The binder covers a patch of the target where a helix bearing two tryptophans meets several strands and their loops, mixing nonpolar side chains with polar and charged ones. The target is a PRELI/MSF1 domain-containing protein from Pentapetalae, and the binder is a 94-residue minibinder. Every structure and outcome here is a computational prediction, and none comes from an experiment.

Target sequence: MVKAYKQEYTYRHPWERVTSASWRKFADPENKRTLSHILEVDTLNHKLDSNSGKLYTTRAITIHAPGPWFVRKIIGQDICHCVESTVVDGHSRSMQLTTRNISLQKFIEVQEKIRYDPHPDNPESWTLCRQETSIQIKPLSALASMAEKVEQRCAERFVQNSAKGREVMERICKYLEAESGGISL

Starting binder: PSELEKEVERNREKYERIFRALLNGEKVKLSGREMKVFLVYLYKNVSLREVMRLLDTREEIGDEEMAKYIRGVLPYKAFGDFELFLEAVERLPD

At the start, the binder's helix 3 lies against target H91 and R93, helix 4 reaches from target N51 across L55 and V88 to S20, and helix 5 meets target W23 and H46. Each step makes one edit to the best design so far, called the parent, and is compared with it.

What does F79->V do in the binder's helix 4?

Result: Computed binding goes up sharply, and this design becomes the parent. The phenylalanine rests against target W23, L55, T57, V88 and M95. Valine keeps only W23 and V88 of these, while its backbone holds a hydrogen bond to target S20 and adds one to R24. A smaller nonpolar group may let the helix settle more comfortably, even though it touches less.

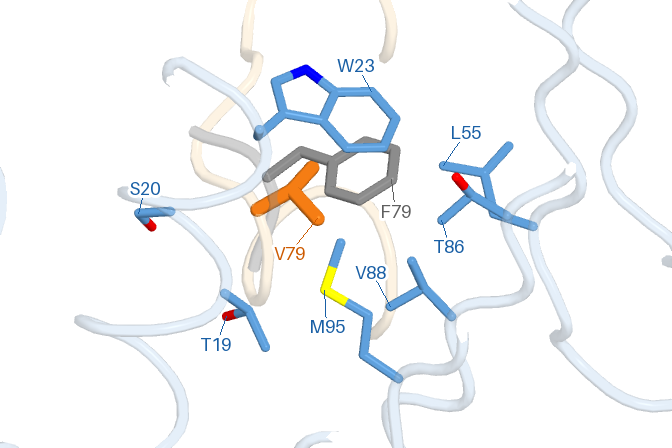
F79->V near target W23, L55 and V88, with the old side chain gray, the new one orange and target residues blue. Only one of the repeated predictions is pictured each time, with dashes for its possible hydrogen bonds; the description keeps to bonds found in a majority of the models.

How does Y76->W, one turn earlier in that helix, fare?

Result: The design is less likely to bind, by the model, so tyrosine stays. Tyrosine lies against target L48 and L55, whereas tryptophan keeps L55 and trades L48 for W23 and H46. The wider ring perhaps fits this space less well.

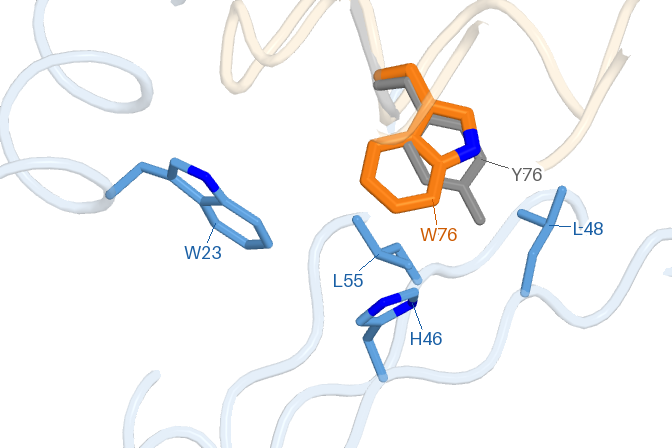
Y76->W among target W23, H46, L48 and L55.

What follows from L84->Q in helix 5?

Result: Computed binding falls steeply, and the edit is dropped. Leucine touches the rings of target W23 and H46, but glutamine keeps only H46. A polar amide is probably a poor substitute for hydrocarbon beside the tryptophan.

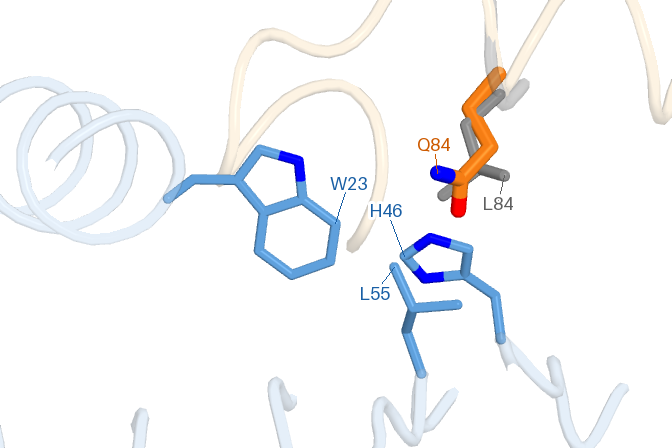
L84->Q beside target W23, H46 and L55.

Back in helix 4, what about R71->F?

Result: The model finds binding far less likely, and the parent stands. Arginine hydrogen-bonds to the backbone of target N51 and leans on S52 and G53. A phenyl ring cannot make that bond, which may explain the loss, though the variant cannot be placed reliably enough to read its contacts.

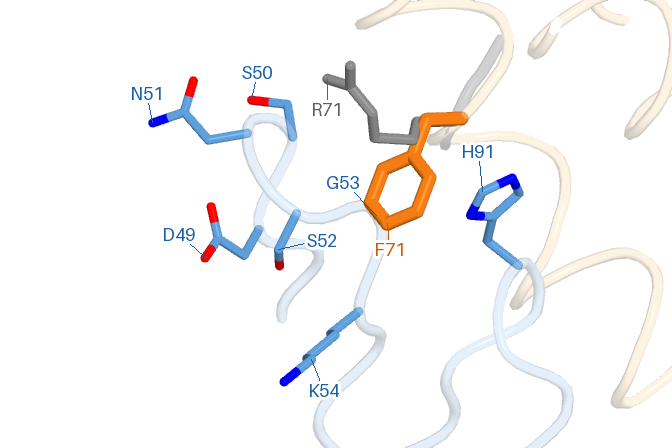
R71->F, laid onto the parent's pose, by target N51, S52 and G53.

What happens with R49->Q in helix 3?

Result: Computed binding is about level, and the parent is kept. Arginine forms a salt bridge with target E124 but sits near the positive R93. Glutamine hydrogen-bonds to E124 instead, so the lost attraction and the relieved repulsion may roughly cancel.

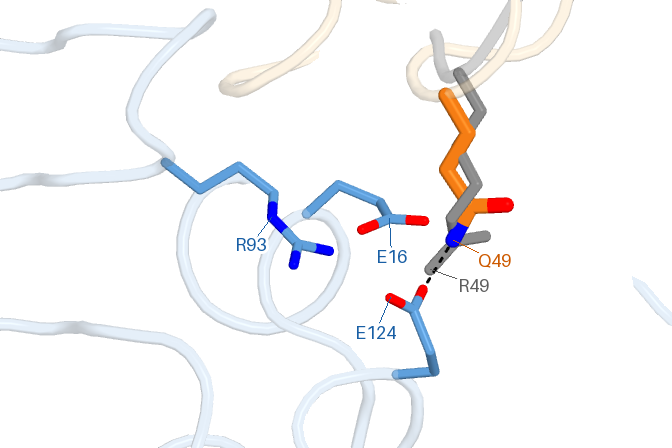
R49->Q with target E16, R93 and E124.

How does the design respond to P75->Y in helix 4?

Result: It is far less likely to bind, by the model, and proline remains. The compact proline ring nestles against target G53, L55 and V88. The variant has no dependable predicted placement, so it is only an inference that tyrosine is too bulky here.

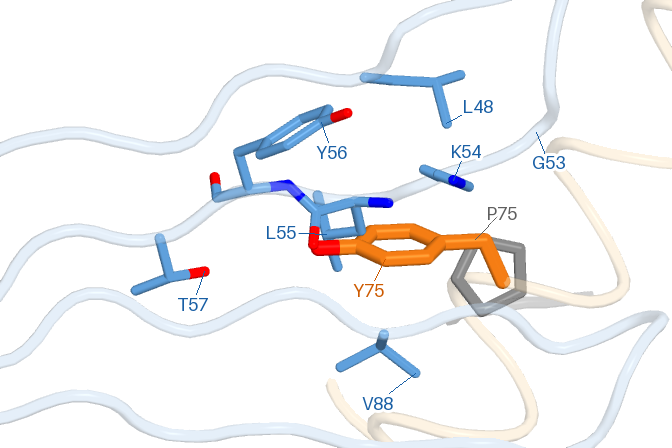
P75->Y, overlaid on the parent's pose, near target G53, L55 and V88.

Where does G72->R, also in helix 4, lead?

Result: Computed binding goes down a long way, so glycine is retained. Glycine only grazes target L48, while arginine presses against it. The added contact does not explain the loss, but a long, charged side chain may be costly to fit beside a leucine.

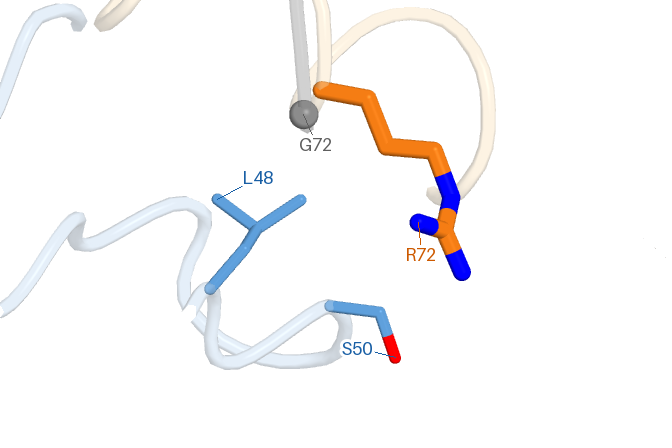
G72->R next to target L48 and S50.

Returning to helix 5, what does L84->R bring?

Result: Predicted binding drops heavily, and the edit is discarded. The model gives no trustworthy arrangement to compare with leucine's contacts on target W23 and H46. Taken with the glutamine step, this suggests that the position favors a nonpolar side chain.

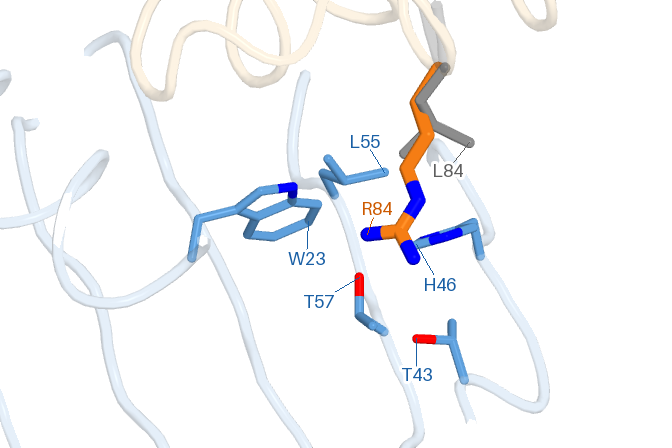
L84->R, set on the parent's pose, with target W23, T43 and H46.

What comes of A78->P in helix 4?

Result: The model makes binding less likely, so alanine stays. Alanine touches target W15, and its backbone bonds to T19 and S20. Proline touches W15 and T19 and has a backbone bond to S20, but loses the bond to T19. Elsewhere, bonds to target H46 appear while others to H91, N51 and R24 vanish. Proline is rigid and lacks a backbone NH, which may shift how the binder sits.

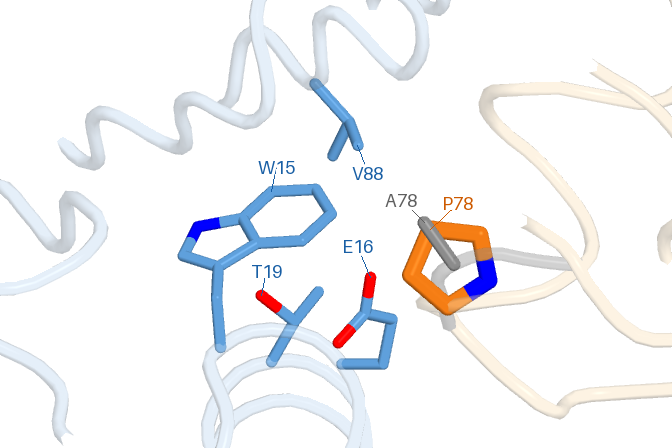
A78->P near target W15, T19 and V88.

And G80->H, in the loop after helix 4?

Result: Computed binding goes down, leaving the parent in place. Histidine keeps glycine's backbone bond to target R24, and also touches and hydrogen-bonds to S20. These contacts do not account for the decline; the loop may need glycine's flexibility.

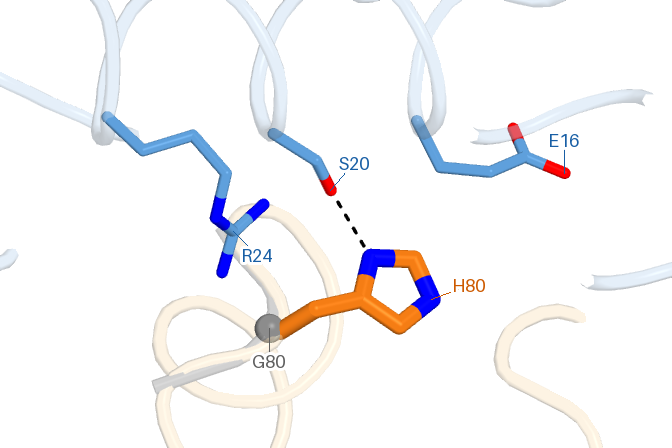
G80->H beside target E16, S20 and R24.

What is the effect of E59->A in helix 3?

Result: The design is about as likely to bind, by the model, and the edit is not adopted. Glutamate only brushes target H91, and alanine has no lasting contact, consistent with a peripheral position. Binder M52 loses touch with H91, while binder A78 gains a bond to the backbone of target S20.

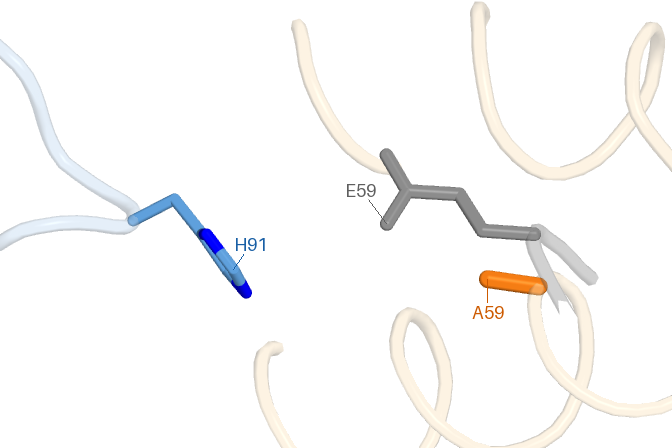
E59->A near target H91.

How does K68->R in helix 4 turn out?

Result: Computed binding goes up, and the new parent carries this edit along with binder V79. Both side chains merely skim target S50 and N51 at this step, so local contacts leave the gain unexplained. Farther off, binder Y76 gains packing and a hydrogen bond with target H46, and binder A78 bonds to the backbone of target S20, while contacts from binder V79 to target V88 and binder G80 to target R24 disappear.

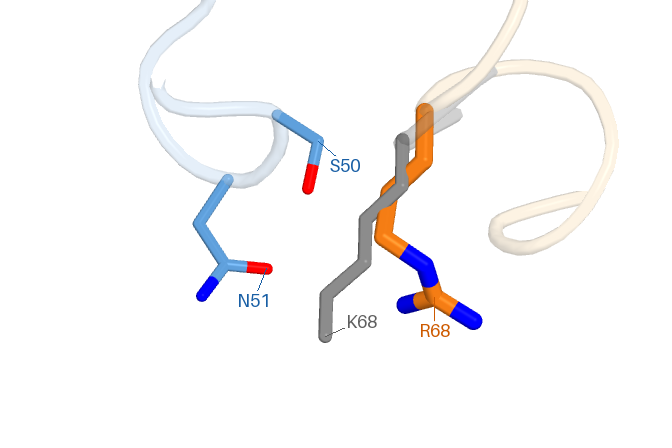
K68->R alongside target S50 and N51.

One turn along, what does G72->H do?

Result: Binding becomes less likely, by the model, and glycine is kept. Histidine lies more fully against target L48, and new contacts form nearby, but binder R71 loses its bond to target N51, and binder R49 loses its bridge to target E16 and its bond to the E124 backbone. As with arginine here, extra bulk may nudge the helix out of place.

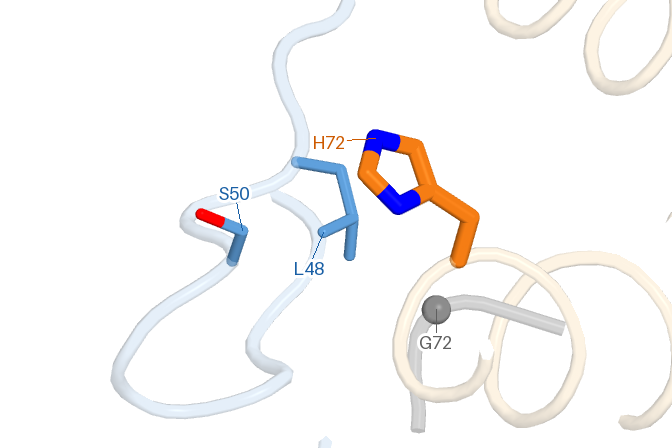
G72->H next to target L48 and S50.

What about R49->E in helix 3?

Result: Computed binding declines, and arginine remains. In this parent it forms salt bridges with target E16 and E124 and bonds to the E124 backbone, whereas glutamate just grazes target R93. Since neutral glutamine is tolerated in the earlier parent, the likely problem is a negative charge facing two acidic residues.

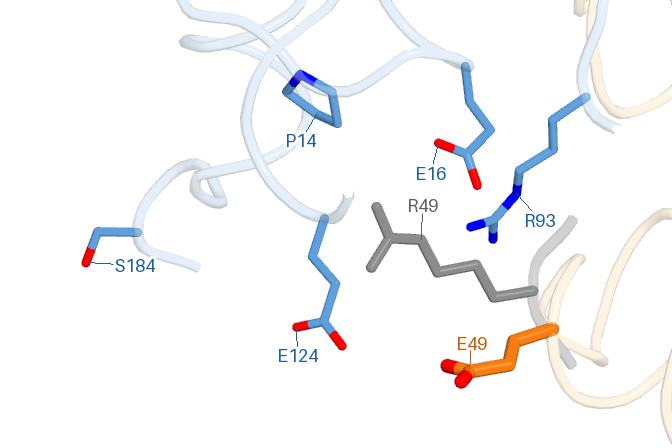
R49->E among target E16, R93 and E124.

What happens at the neighboring binder position with L48->F?

Result: The design is more likely to bind, by the model, and becomes the parent. Leucine scarcely reaches target W15, E16, G90 and L185. Phenylalanine settles against W15, E16, G90 and R93, and its backbone bonds to that of L185; binder L84 also picks up target T43. The larger, flat ring appears to fill space that leucine leaves open.

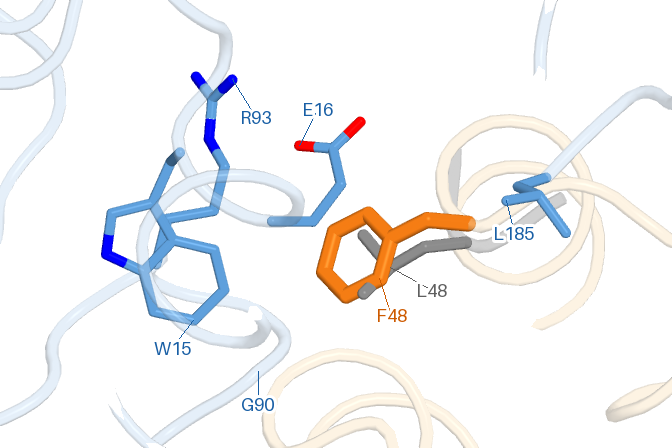
L48->F with target W15, E16, G90, R93 and L185.

The best design overall is F79->V + K68->R + L48->F. By the model, it is far more likely to bind than the start, and its interface is predicted with confidence.

Final binder: PSELEKEVERNREKYERIFRALLNGEKVKLSGREMKVFLVYLYKNVSFREVMRLLDTREEIGDEEMARYIRGVLPYKAVGDFELFLEAVERLPD

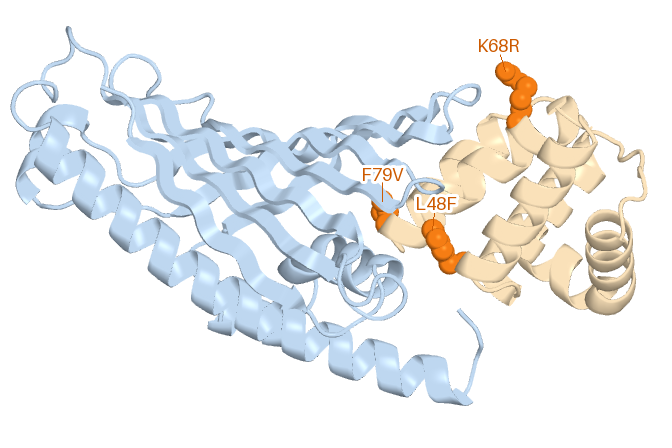
The whole final complex, with the target pale blue, the binder pale orange and side chains that differ from the start as orange spheres.

So what does this target want from a binder? The predictions favor nonpolar side chains of closely matched size: binder V79 and L84 against target W23, compact P75 against target L55 and V88, and aromatic F48 against target W15. They also prefer tyrosine to tryptophan at binder position 76, beside target H46 and L55.

Around these, they favor arginine at binder positions 68 and 71, both of which hydrogen-bond to target S50 and N51 in the final design. Binder position 49, facing target E16 and E124, does about equally well with positive arginine or neutral glutamine, and position 59 seems to matter little.

On the binder, the predictions argue against a polar or charged replacement at 84, an acid at 49, phenylalanine at 71, proline at 78, large rings at 75 or 79, and bulk in place of the glycines at 72 and 80. Added contact seems to help only where the surface has room for it.